Our target is Csm2, a CRISPR system Cms protein from Methanococcaceae, and our starting design is a helical minibinder of 68 residues. Every structure and binding effect discussed here is computed, and none is measured.

Target sequence: MNWKTHPNIKFKGGDNFMNDNKYKNQENKNQGNNQNQKENKAMDDYINKILNLNSENVGVLIKKADLLAKRIGDRKENNGKKYGISSSKLRDFYDYVVRIKESETGNWYLKLMLLKPKIVYHVNKEKNKDKREALRIFNSEMNKILAKIDKNNPKHFENFLIFFEAVVAYHKGYTKSK

Starting design: MSREVREGRRIARRLIALYRSSDSGSPEARREIPELFAALQRLHERDPAVGRVLLAVLRALRRYARSS

Folding the sequences together gives this model.
Amino acid sequence: MNWKTHPNIKFKGGDNFMNDNKYKNQENKNQGNNQNQKENKAMDDYINKILNLNSENVGVLIKKADLLAKRIGDRKENNGKKYGISSSKLRDFYDYVVRIKESETGNWYLKLMLLKPKIVYHVNKEKNKDKREALRIFNSEMNKILAKIDKNNPKHFENFLIFFEAVVAYHKGYTKSK
Amino acid sequence: MSREVREGRRIARRLIALYRSSDSGSPEARREIPELFAALQRLHERDPAVGRVLLAVLRALRRYARSS
């Protein structure tokens, strides 16, 4: 139940895109310390490695891009398929961001943050349940990274775009059509 | 330069060639691209210097995939 959302609502909840998801909230198993601090630090660690990309941490970017691409691509289950985000739709989001970088004429940060409502619009408009799940996963994961981008650090934007390109590249391997 | 770096450069050139091809969505490219990134990552685990190749290819791929 997510009432704060007024453009919200993703209808059916986004339990699918909880990263890692299932949650560990049942941590209450009283095992060691499941403190939120550990989980927050782990999440912050990989996003920071993506945004502060270098030759030593680039493997993290690649792994996370492949994982996201697989989660939002076409998935198989028995003889059926769950279609993901199409290559053309994912490319449209990517092209929006590339044009911001190429134009360099204005506030790149504000324009980049407008990607958020663009994705939400397509989540809410999508009538196919399996594609909507994939869009919801994409929305959640991209928002986690966008939230850490520092408006005063253009390298964050460049590295986000490198990550997004890697997602697009891997996604071609997980979708049947362009 | 090390064997891992030389092999990494060969893989990077193959990735760039696949991206420049207008048939980057072919079944061959769909299988090969992820395998090439996985191979680069394994080389990087063996020799940290491969990270520079991996980073350079990621930066280059944006140029070749923009209009596909």

The binder meets a largely helical surface. Its first helix rests Y19 against target A169. From the second helix, binder P34 and F37 lie against target Y170, while binder R30 and H44 hydrogen-bond to the target's backbone. The third helix lays L54, L55, L58, R59 and R62 across a patch that includes target L53, V58, I62 and I162, and in the tail R66 forms a salt bridge with target E102.

Each candidate carries a substitution in the binder and is compared with the incumbent, the best design so far.

We begin with L61->F, which looks like a large step backward in predicted binding. Binder L61, in the third helix, only grazes target E165. The phenylalanine presses against both E165 and A169, and binder Q41 gains a hydrogen bond to the backbone of target G59. These added contacts do not explain the loss, and they caution us against equating more contact with a better design. Leucine stays.

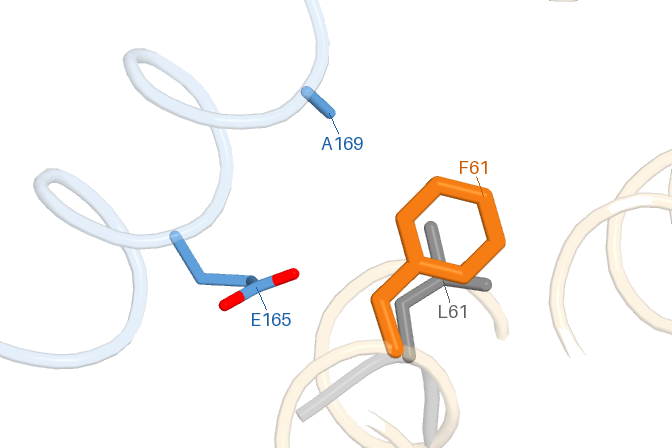
L61->F beside target E165 and A169, with the old side chain in gray, the new one in orange and target residues in blue. Dashes in these pictures mark polar contacts in a single prediction; a bond that most other predictions lack is treated as absent in the text.

The outcome for L54->H is a binder predicted to be much looser than the incumbent. Binder L54, in the third helix, nestles against target V58 and I62, whereas the histidine version cannot be placed reliably. A polar ring is plausibly a poor partner for these aliphatic side chains, and we keep the leucine.

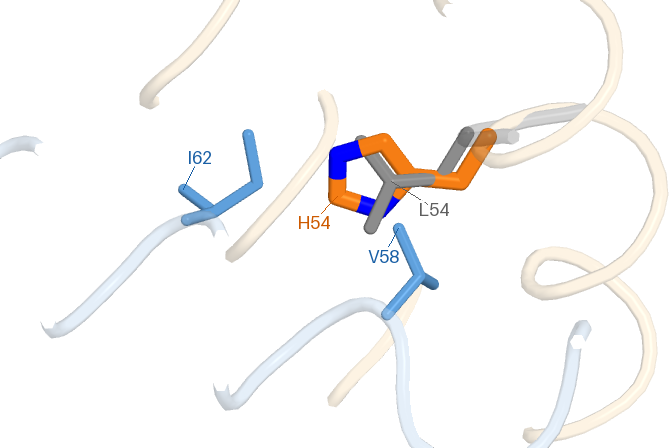
L54->H with target V58 and I62.

Predicted affinity after P34->L is sharply reduced. The proline, in the binder's second helix, lies against target Y170, while the leucine touches G173 and Y174 instead. Giving up the Y170 contact may be the cost, although the contacts alone cannot establish that. The incumbent is unchanged.

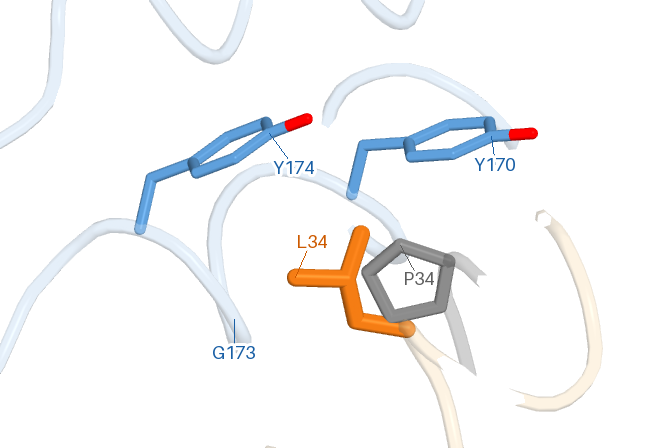
P34->L with target Y170, G173 and Y174.

The G51->W mutant looks like a major setback for modelled binding. Binder G51, in the third helix, just brushes target S55 and V58, and with tryptophan there is no trustworthy placement. Glycine lets a helix approach its partner closely, so the likely reading is that a bulky indole has no room. Glycine remains.

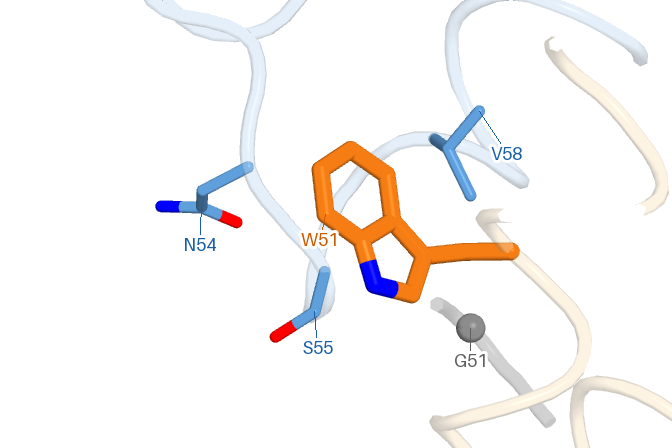
G51->W with target N54, S55 and V58.

With Q41->L, the binder is predicted to be looser than the incumbent. Binder Q41, in the second helix, sits at the edge of contact with target G59, I62 and K63, and leucine engages them more fully. That snugger fit does not account for the decline, though perhaps a polar amide suits the spot beside a lysine better. We retain glutamine.

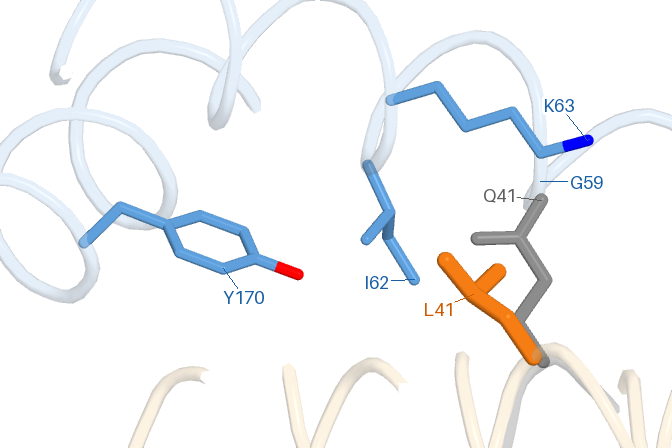
Q41->L with target G59, I62, K63 and Y170.

Expected affinity after R59->E falls steeply. Binder R59, in the third helix, leans on target I162, and the glutamate version has no dependable modelled position. Target E158 and E165 flank I162, so the new negative charge may be repelled. The substitution is dropped.

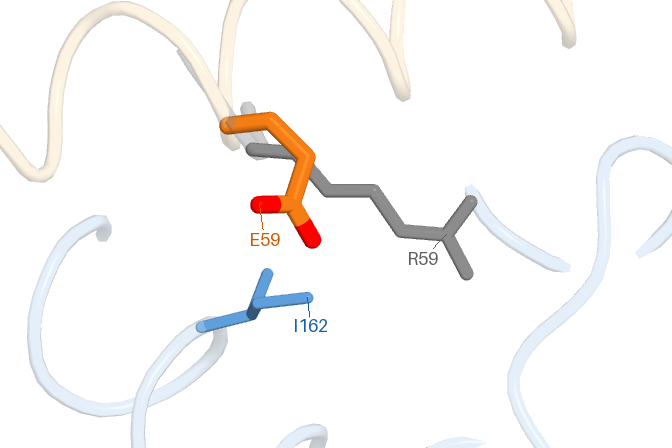
R59->E with target I162.

At the same position, R59->Y looks like a large step backward in the prediction. Tyrosine lies against target I162 just as arginine does, so the contacts offer no explanation. Charge repulsion cannot apply to a neutral side chain, though a rigid ring may fit less easily than a flexible chain. Arginine stays.

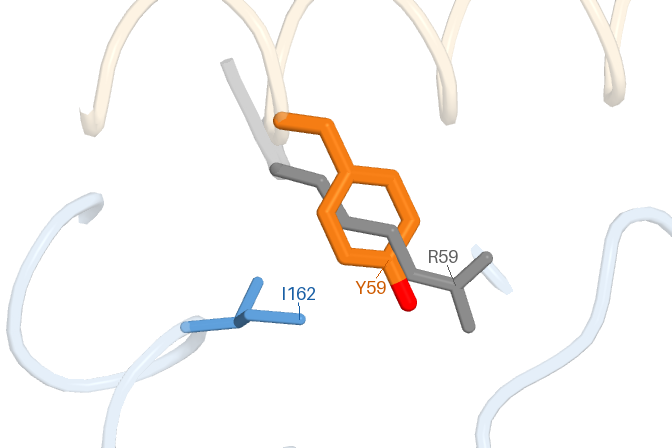
R59->Y with target I162.

The outcome for A65->L is a binder predicted to be tighter than the incumbent. At the end of the third helix, alanine scarcely reaches target R91 and E165. Leucine settles against target Y94, E165, V168 and A169, which suggests that it fills a largely nonpolar space left open by the methyl group.

The rest of the interface adjusts. Binder Y19 gains a hydrogen bond to the backbone of target A169 and contact with K172, and binder L55 reaches target V58. Meanwhile, binder P34 leaves target Y170 and binder F37 leaves target I62. This candidate becomes the incumbent.

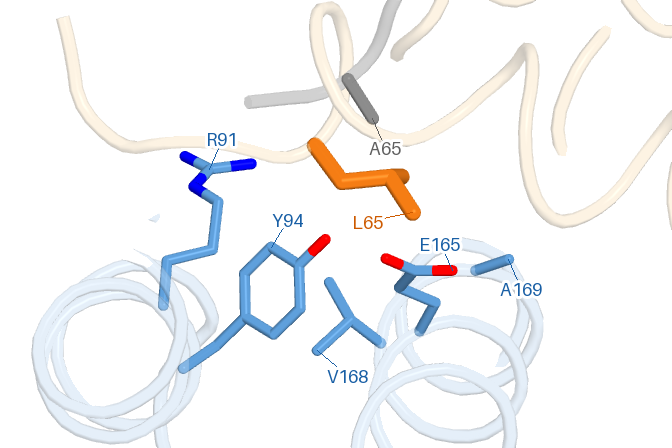
A65->L with target R91, Y94, E165, V168 and A169.

Predicted affinity after L55->I is improved. In the incumbent, this third-helix leucine touches target L53, S55 and V58, and isoleucine exchanges S55 for N54. Binder H44 now rests against target V58, and the backbones of binder P48 and R52 hydrogen-bond to target S55. Since the isomers differ in shape rather than size, we infer that branching nearer the backbone helps the helix seat against the target's loop. We carry I55 forward alongside L65.

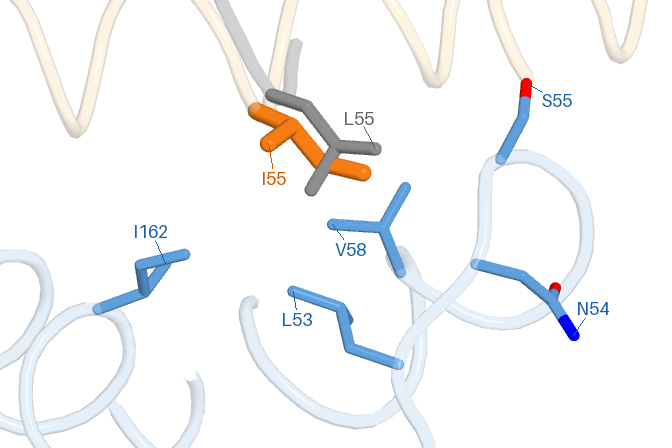
L55->I with target L53, N54, S55, V58 and I162.

The R52->E mutant looks like a wash for predicted binding. This third-helix residue hydrogen-bonds to target S55 through its backbone, and glutamate keeps that bond while adding some contact with the serine. A backbone bond needs no particular side chain, which probably explains why reversing the charge matters so little. The incumbent stands.

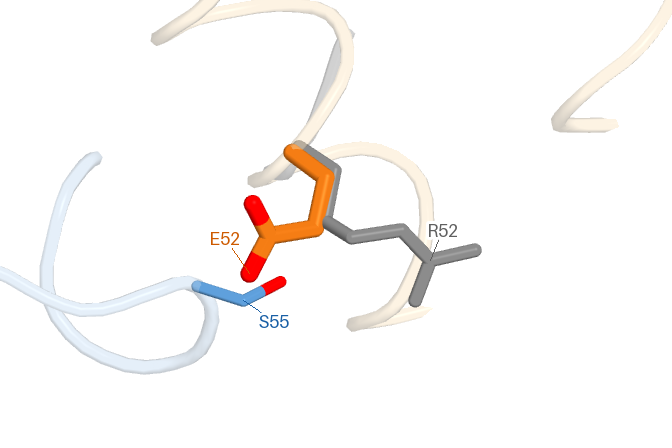
R52->E with target S55.

Returning to P34->L, now with L65 and I55 present, we get a binder predicted to be tighter than the incumbent. Here the proline makes only glancing contact with target Y174, while leucine spans Y170, G173 and Y174. Binder R62 also gains contact with target K101, although binder R30 loses its hydrogen bond to the backbone of target T175, and binder I55 lets go of target N54.

Compare the earlier attempt, where this substitution gave up contact with Y170. This time it brings that contact back, which may explain the reversal. The value of a substitution depends on the design that receives it. L34 joins the incumbent.

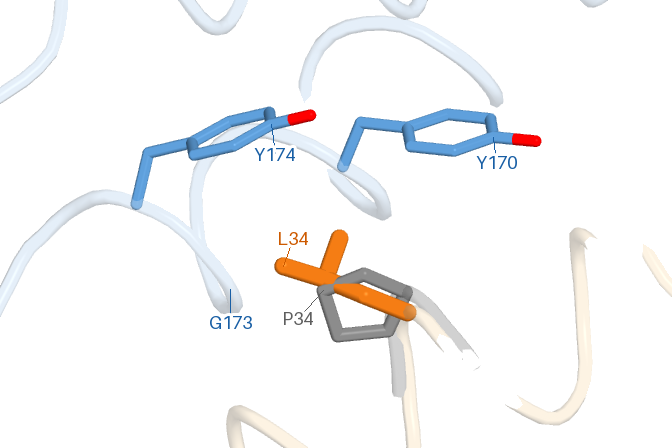
P34->L in the design carrying L65 and I55, with target Y170, G173 and Y174.

Modelled affinity after L54->E is greatly reduced. Glutamate keeps the leucine's contact with target I62 but loses V58. Binder H44 also parts from V58, and the backbone bonds from binder P48 and R52 to target S55 disappear, despite a new hydrogen bond between binder Q41 and target Y170. Taken with the histidine result, this suggests that the site needs a nonpolar side chain. L54 stays.

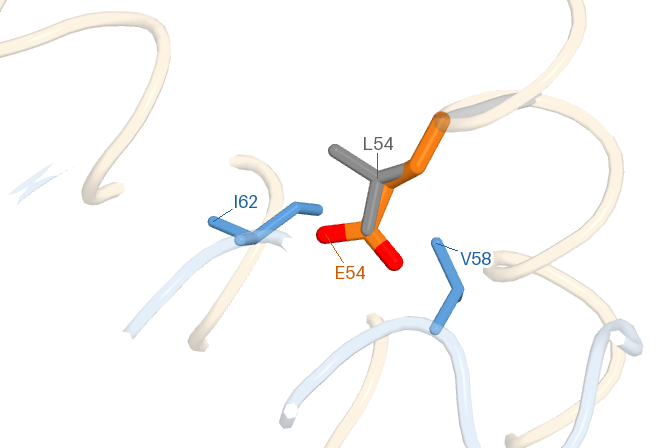
L54->E with target V58 and I62, the old binder laid onto the new pose.

The R59->N mutant looks about even with the incumbent in predicted binding. By now binder R59 forms a salt bridge with target E158 as well as touching I162, whereas asparagine only skims I162 and E165. Binder R62 loses its own bridge to E158, and binder L34 loses target Y170. The contacts do not explain why this costs so little. Position 59 seems not to require a positive charge and may accept a small neutral residue more readily than an acid or a ring, although those were tested in the starting design. We keep arginine.

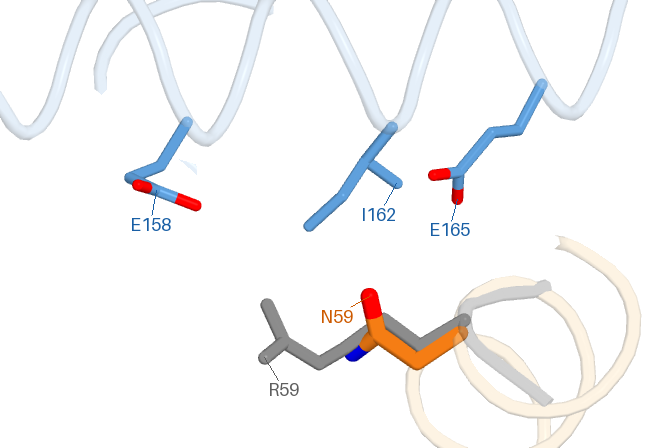
R59->N with target E158, I162 and E165.

The outcome for L58->N is a binder predicted to be far looser. Binder L58, midway along the third helix, lies against target I162 and A166. Asparagine stays by A166 and hydrogen-bonds to its backbone, but abandons I162. Binder R59 and R62 both lose their bridges to target E158, and R62 loses target V98. Because those bridges also vanish with R59->N at little cost, the likelier cause is a polar amide replacing hydrophobic contact. Leucine is retained.

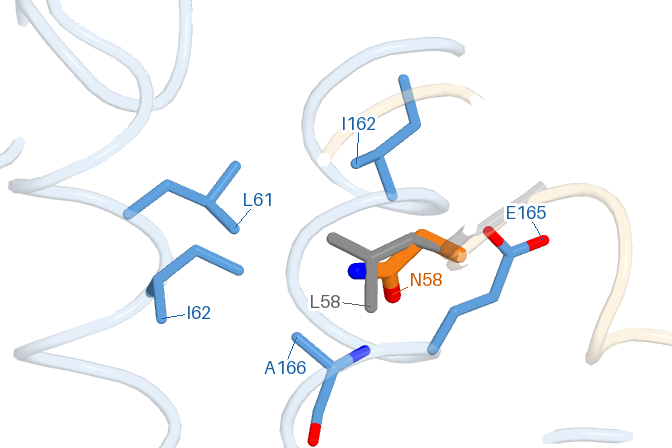
L58->N with target L61, I62, I162, E165 and A166.

Predicted affinity after R62->K is essentially unchanged. Binder R62, in the third helix, stretches across target V98, K101, L161 and E165 and forms salt bridges with E158 and E165, though it sits close to the like charge of K101. Lysine keeps only contact with E165, and binder R59 loses its bridge to E158. Relief from repulsion may offset the losses, or these salt bridges may be worth little once the cost of shedding water is paid. The incumbent holds.

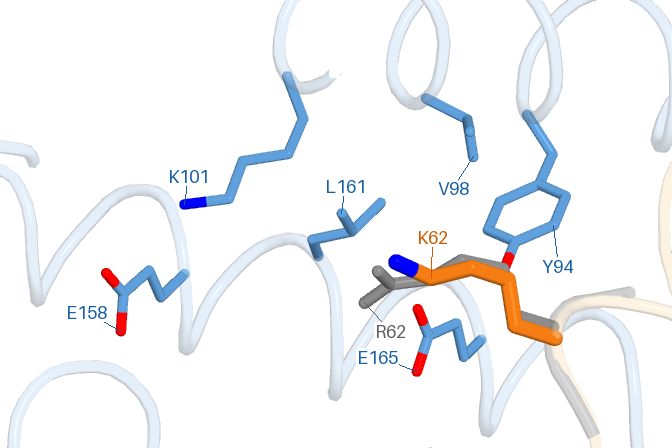
R62->K with target Y94, V98, K101, E158, L161 and E165.

The R52->L mutant looks like a draw in modelled binding. Like glutamate, leucine preserves the backbone hydrogen bond to target S55 and adds contact with it, while binder L65 loses a backbone bond to target R91. Positive, negative and nonpolar residues perform alike here, supporting the inference that the backbone does the work. Arginine remains.

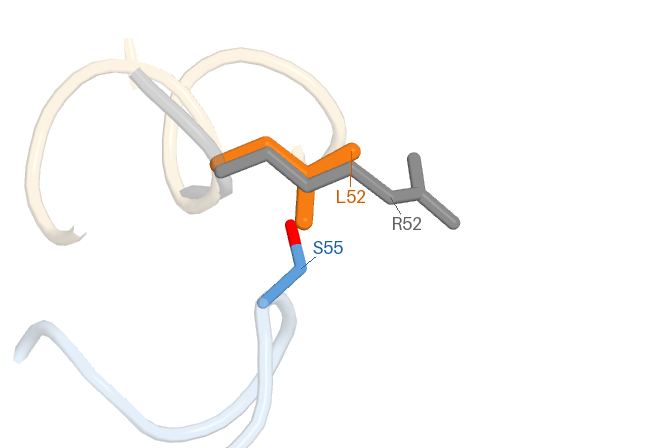
R52->L with target S55.

The best design overall is therefore P34->L/L55->I/A65->L. It is predicted to bind far better than the starting design, and its interface is modelled with confidence.

Final design: MSREVREGRRIARRLIALYRSSDSGSPEARREILELFAALQRLHERDPAVGRVLIAVLRALRRYLRSS

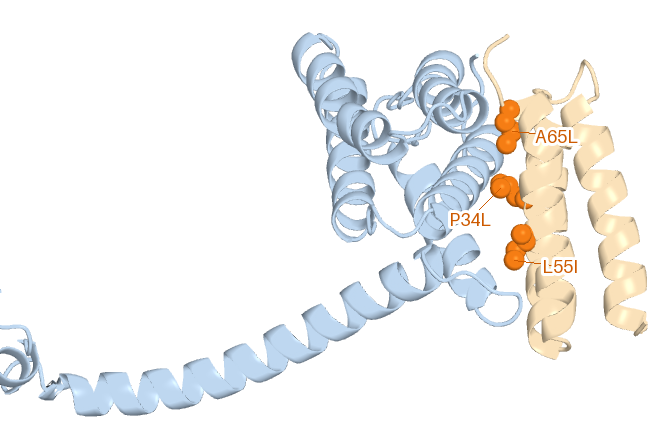
The whole final complex, with the target in pale blue, the binder in pale orange and the side chains that differ from the start as orange spheres.

What does this target want from a binder? The predictions favor a run of aliphatic side chains along the third helix: L54 against target V58 and I62, I55 against target L53 and V58, L58 against target I162 and A166, and L65 against target Y94, V168 and A169. They favor leucine at binder position 34, beside target Y170 and Y174, but only in the design already carrying L65 and I55. Binder Y19 and F37 add aromatic contact around target A169, though neither is tested by substitution.

The predictions are more permissive at the binder's arginines. Position 52 accepts varied side chains, 62 accepts lysine, and 59 accepts asparagine, so the salt bridges to target E158 appear dispensable. They disfavor polar or charged replacements at binder positions 54 and 58, bulky rings at 51 and 61, glutamate or tyrosine at 59, and leucine in place of Q41. Above all, they favor nonpolar side chains shaped to the space available, judged in the context of the whole design.